A proline in a surface loop marks one side of the binding site on the Toprim domain of recombination protein RecR from Herpetosiphon aurantiacus. A helix and a strand supply most of the remaining surface, and the binder is a 64-residue miniprotein.

Target sequence: RQVCVVEEPLDVVALERTGEFKGLYHVLHGAISPVEGINPEDLRIRELLARLRVEPIEEVILSTNPNLEGDATAAYLAREIIPLGIRVTRLARGLP

Starting binder: MPEDGGIWDLHPGNMSPRFIRKLYATVAAFEKEIKADPKDQKLVKKLSKRIALTRKLLILVEDP

Co-folded model of the target and the binder:
């Protein structure tokens, strides 16, 4: 099973409109931002990691924005998730 | 199944050089602000925390 991680609830709507993804979603409600002082603890990351331990998730797809904050979030999550034996991929958000 | 010209495997060790340069630039920018006004303790404390976060991210992407 696959989980697609997004920054905000409206991102779920945007991805659903593409019709390309049929798995589960996890909404972080923000992104890591050194510039704004938003830390990993400020996001729904603990909830994501707990979910990955109890659900049979084989792949996490990171659909964060292609900017500093989205890249920082993706790097952090990959570091936390890959050791769990789960494949981490990243989806390009600038889809035409 | 996946029609995914924009999907790729992500590992912290293969984050783009541009992202890494932005992290270094962010640290440099905050250090410059602190140097310009080191007596503003509230600003120094705030920016030091942001530098710490940024350096933590650099460790994540540079240390396999």
């Amino acid at each position: 099973r696959q989980v697609c991680v997004v920054e905000e609830p409206l991102d779920v709507v945007a991805l659903e409109r593409t019709g390309e993804f049929k798995g589960l979603y996890h909404v972080l409600h923000g992104a890591i931002s050194p510039v704004e002082g938003i830390n990993p603890e400020d996001l729904r990351i603990r909830e994501l990691l707990a979910r990955l331990r109890v659900e049979p998730i084989e792949e996490v797809i990171l659909s964060t924005n292609p900017n500093l904050e989205g890249d920082a979030t993706a790097a952090y999550l990959a570091r936390e998730i890959i050791p769990l034996g789960i494949r981490v991929t990243r989806l390009a958000r600038g889809l035409p | 199944m996946p029609e995914d010209g924009g999907i790729w495997d992500l590992h912290p060790g293969n984050m783009s050089p541009r992202f890494i340069r932005k992290l270094y630039a962010t640290v440099a920018a905050f250090e410059k602000e602190i140097k310009a006004d080191p007596k503003d303790q509230k600003l120094v404390k705030k920016l030091s925390k942001r530098i710490a976060l940024t350096r933590k991210l650099l460790i994540l992407v540079e240390d396999p």

All structures and outcomes here come from computation, not from experiment. Each step makes one substitution in the template, the best design so far.

## Step 1: position 11

Problem: The binder's loop residue H11 rests against target I82. Is H to F at position 11 an improvement over the template?

Solution: No, it is a predicted step backward. The variant cannot be placed reliably on the target, so the cause is uncertain, but a more hydrophobic ring seems not to help.

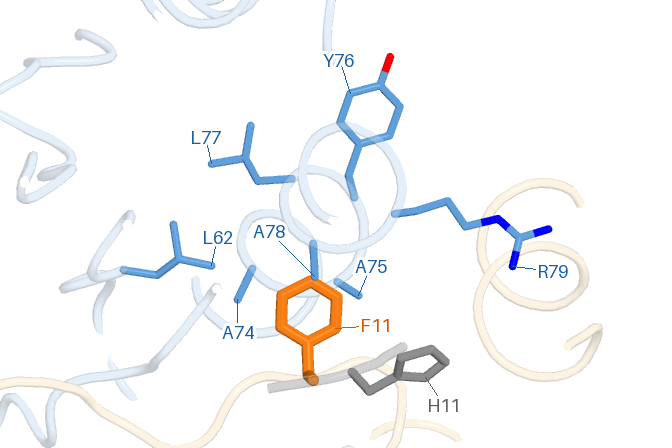
H to F at position 11, overlaid on the template's pose near target A75, A78 and R79, with the old side chain gray, the new one orange and target residues blue. Each close-up shows one of several predicted models, with close polar atoms joined by dashes; the text follows the consensus of the predictions, so the two can differ.

## Step 2: position 50

Problem: R50, in the binder's second helix, lies along target V35, E36 and G37 and hydrogen-bonds to the backbone of the first two. Is the binder worse after R to N at position 50?

Solution: Yes, it is predicted to bind far worse. No dependable bound structure emerges. Asparagine is probably too short to reach that backbone.

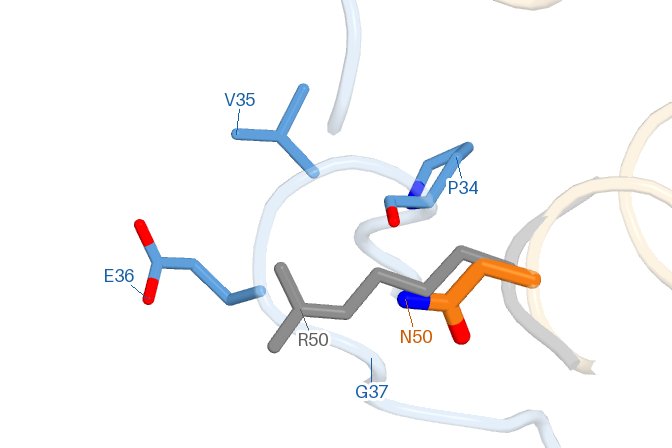
R to N at position 50, overlaid on the template's pose beside target P34 to G37.

## Step 3: position 63

Problem: The backbone of binder loop residue D63 hydrogen-bonds to target R79. What happens to binding with D to N at position 63?

Solution: It likely goes up, and this variant becomes the template. N63 has no steady target contact, while binder T54 now meets target P34. A small shift of the helix might be responsible, but the local contacts do not explain the gain.

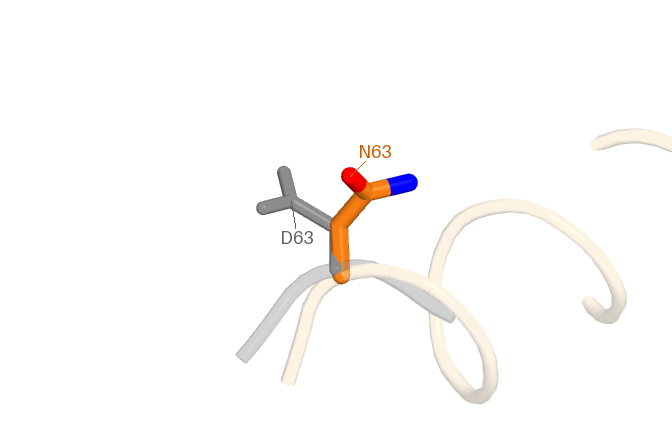
D to N at position 63, with no target residue near enough to draw.

## Step 4: position 3

Problem: E3, in the binder's opening loop, makes no lasting contact with the target. Identify the impact of E to K at position 3 on binding strength.

Solution: Predicted strength falls sharply, and the binder's placement becomes uncertain. The charge reversal may be unfavorable near an arginine-bearing site, though no contact shows this.

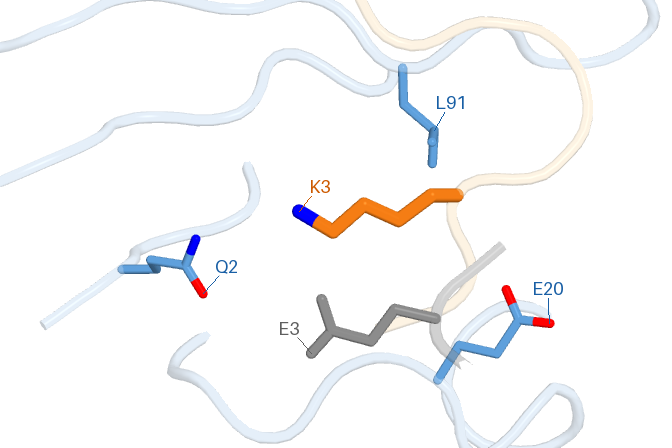
E to K at position 3, overlaid on the template's pose near target Q2, E20 and L91.

## Step 5: position 19

Problem: F19, in the binder's first helix, covers target L68, D71 and A72. Does F to I at position 19 strengthen binding?

Solution: No, predicted binding gets much weaker. The modelled complex is unreliable, but the smaller, branched isoleucine probably cannot cover this stretch of helix as a flat ring does.

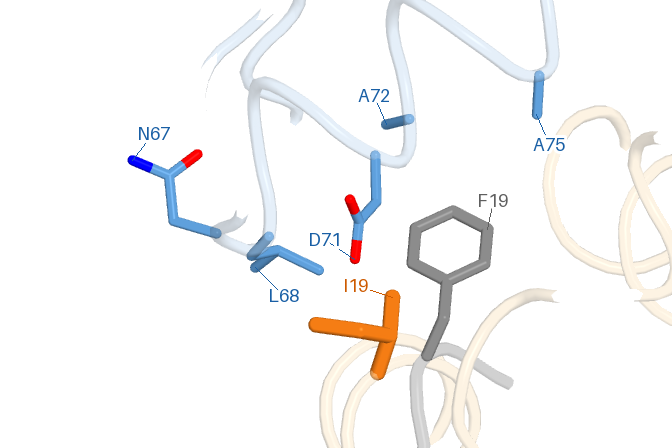
F to I at position 19, beside target L68, D71 and A72.

## Step 6: position 50

Problem: In the current template, R50 touches target V35, E36 and G37 and hydrogen-bonds to the V35 backbone. Is R to H at position 50 an improvement?

Solution: No, it is a large predicted setback, with no well-defined binding arrangement. Histidine, like asparagine, can donate hydrogen bonds, so the shared shortcoming is probably reach or positive charge.

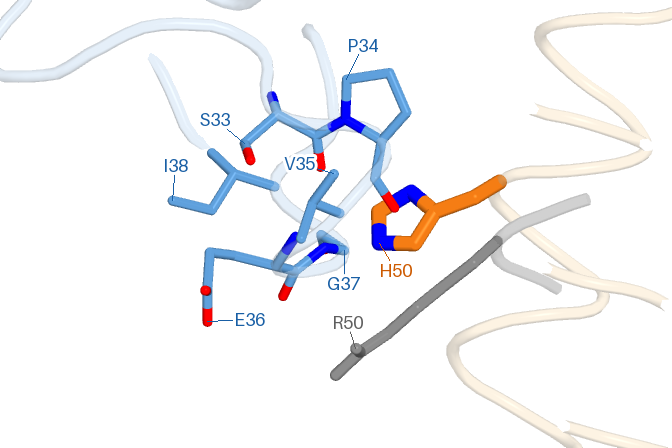
R to H at position 50, overlaid on the template's pose beside target S33 to I38.

## Step 7: position 9

Problem: D9, on the binder's strand, forms a salt bridge with target R87. Is the binder worse after D to Q at position 9?

Solution: Yes, it is expected to bind far worse. No trustworthy complex results. Glutamine is neutral, so losing the charge pair is the likely cause.

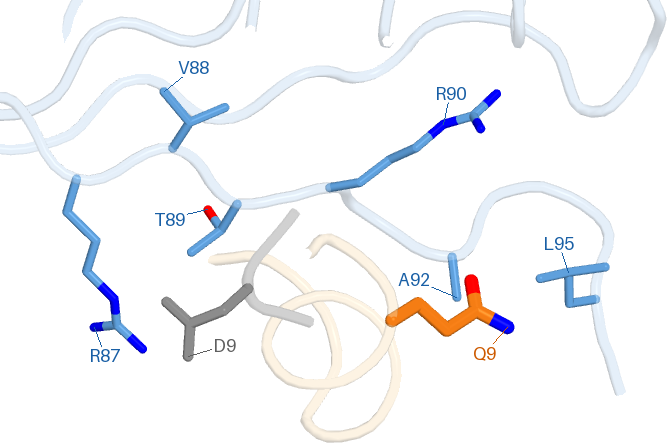
D to Q at position 9, overlaid on the template's pose near target R87 to R90.

## Step 8: position 60

Problem: L60, in the binder's second helix, sits against target A75, Y76 and R79. What happens to binding with L to I at position 60?

Solution: It is predicted to rise, and I60 joins N63 in the template. Isoleucine keeps the Y76 and R79 contacts and lets go of A75. It is the same size as leucine, so its different branching may simply fit better.

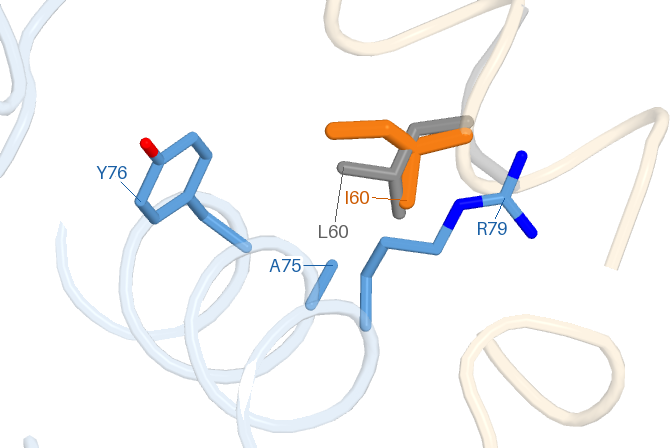
L to I at position 60, beside target A75, Y76 and R79.

## Step 9: position 60

Problem: Binder I60 now leans on target Y76 and R79. Identify the impact of I to V at position 60 on binding strength.

Solution: Computed strength decreases greatly. V60 touches A75 and R79 but not Y76. Leucine and isoleucine both reach that tyrosine, suggesting that valine, one carbon smaller, misses an important contact.

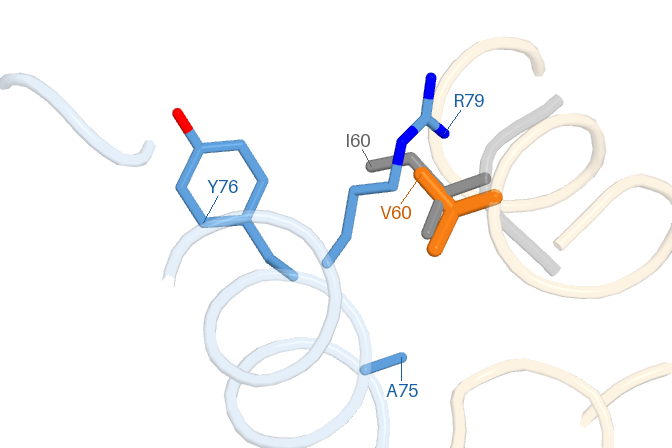
I to V at position 60, beside target A75, Y76 and R79.

## Step 10: position 9

Problem: The template retains the salt bridge from D9 to target R87. Does D to T at position 9 strengthen binding?

Solution: No, modelled binding gets far weaker. T9 only grazes target R87, V88 and T89, although binder I60 gains target A75. Threonine generally suits strands, but it is uncharged like glutamine, which again points to the salt bridge.

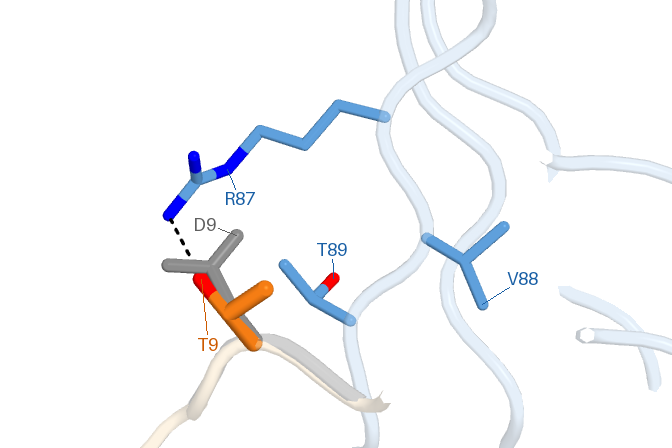
D to T at position 9, beside target R87, V88 and T89.

## Step 11: position 53

Problem: L53, in the binder's second helix, nestles against target loop residues I32 and N39. Is L to H at position 53 an improvement over the template?

Solution: No, the prediction is a long step backward, and it leaves the bound structure unresolved. A polar, rigid ring probably suits the space beside I32 less well than leucine.

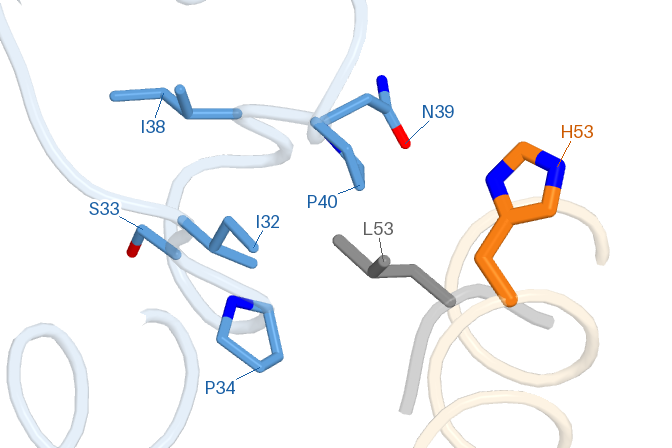
L to H at position 53, overlaid on the template's pose near target I32, P34 and N39.

## Step 12: position 56

Problem: K56, in the binder's second helix, just brushes target Y76. Is the binder worse after K to E at position 56?

Solution: Yes, it is predicted to bind worse. E56 forms a salt bridge with target R79, and binder I60 adds target A75, so the contacts do not explain the loss. An exposed charge pair may not repay the cost of shedding water.

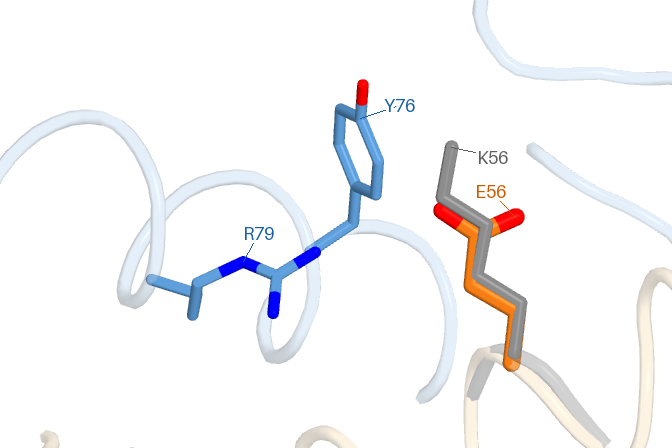
K to E at position 56, beside target Y76 and R79.

## Step 13: position 30

Problem: F30, in the binder's first helix, contacts target V35. What happens to binding with F to V at position 30?

Solution: It likely drops a great deal. V30 has no steady hold on the target, binder R50 stops packing against target E36, and binder L57 loses target P34. The large ring may help seat those residues against the loop.

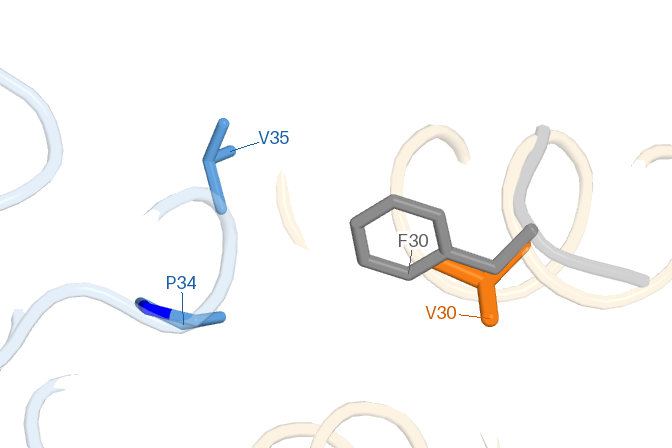
F to V at position 30, near target P34 and V35.

## Step 14: position 57

Problem: L57, in the binder's second helix, touches both target P34 and A72. Identify the impact of L to W at position 57 on binding strength.

Solution: Expected strength declines steeply, and no convincing fit is found. Tryptophan is probably too bulky for the space between the target's loop and helix.

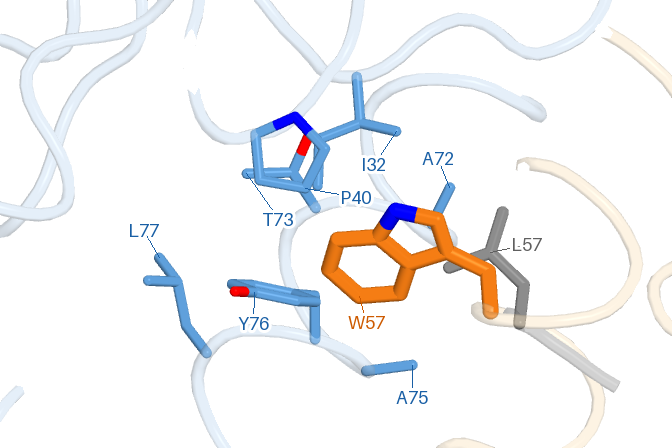
L to W at position 57, overlaid on the template's pose near target I32, A72 and Y76.

## Step 15: position 1

Problem: M1, at the tip of the binder's opening loop, lightly touches target T18, E20, F21 and I61. Does M to P at position 1 strengthen binding?

Solution: Yes, predicted binding strengthens, and P1 enters the template. It has no persistent target contact, but binder W8 gains packing against target R90. A stiffer terminus might help the nearby strand settle, though the link is indirect.

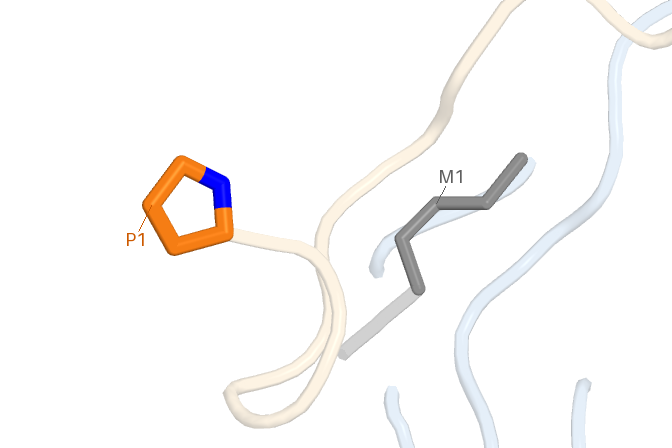
M to P at position 1, with the old binder overlaid on the new pose and no target residue near enough to draw.

## Step 16: position 57

Problem: Binder L57 still spans target P34 and A72. Is L to S at position 57 an improvement over the template?

Solution: No, it is predicted to be far worse, with no reliable placement. Small, polar serine probably leaves this hydrophobic space unfilled. Together with tryptophan, it suggests a need for a medium-sized nonpolar side chain.

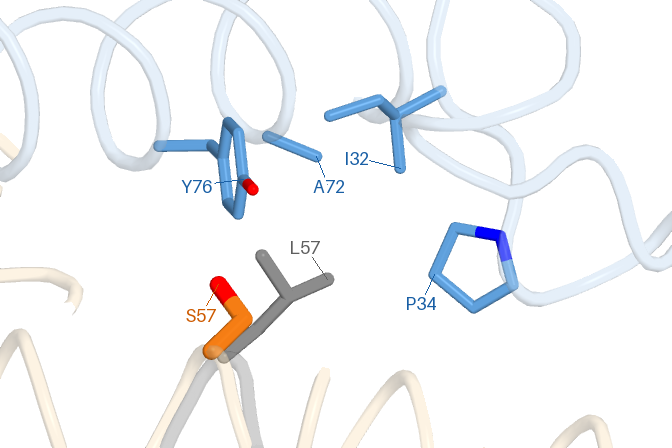
L to S at position 57, overlaid on the template's pose near target I32, P34, A72 and Y76.

## What the predictions favor

The best design of the series carries D to N at position 63, L to I at position 60 and M to P at position 1. It ranks far above the start in predicted binding, and its interface is modelled with confidence.

Final binder: PPEDGGIWDLHPGNMSPRFIRKLYATVAAFEKEIKADPKDQKLVKKLSKRIALTRKLLIIVENP

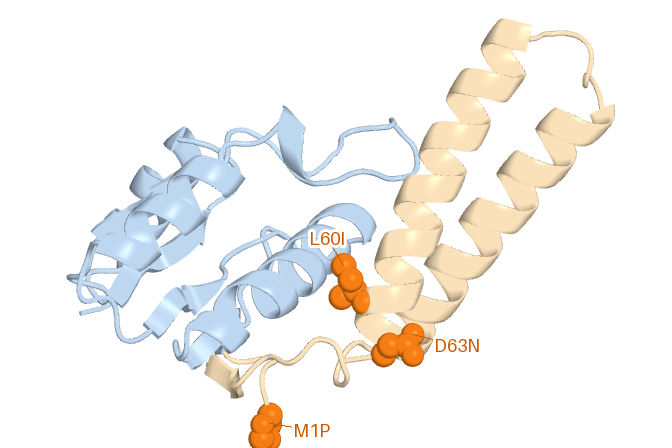
The final complex, with the target pale blue, the binder pale orange and the side chains that differ from the start as orange spheres.

Along the target's strand, the predictions favor backbone pairing of binder G6, W8 and L10 with target A92, R90 and V88, plus an acidic side chain at position 9 facing R87. On the target's helix, they favor phenylalanine at binder position 19, isoleucine at 60 reaching Y76, and histidine over phenylalanine at 11.

Around the target's P34 loop, they favor a long, positive arginine at binder position 50, a large ring at 30, and leucines at 53 and 57. Proline at 1 and asparagine at 63 are preferred without any steady contact of their own.

The changes to avoid in the binder are neutralizing D9, shrinking F19, F30, R50 or I60, making L53 or L57 polar, and greatly enlarging L57. Reversing the charge of E3 or K56 is also disfavored, even where a new salt bridge appears.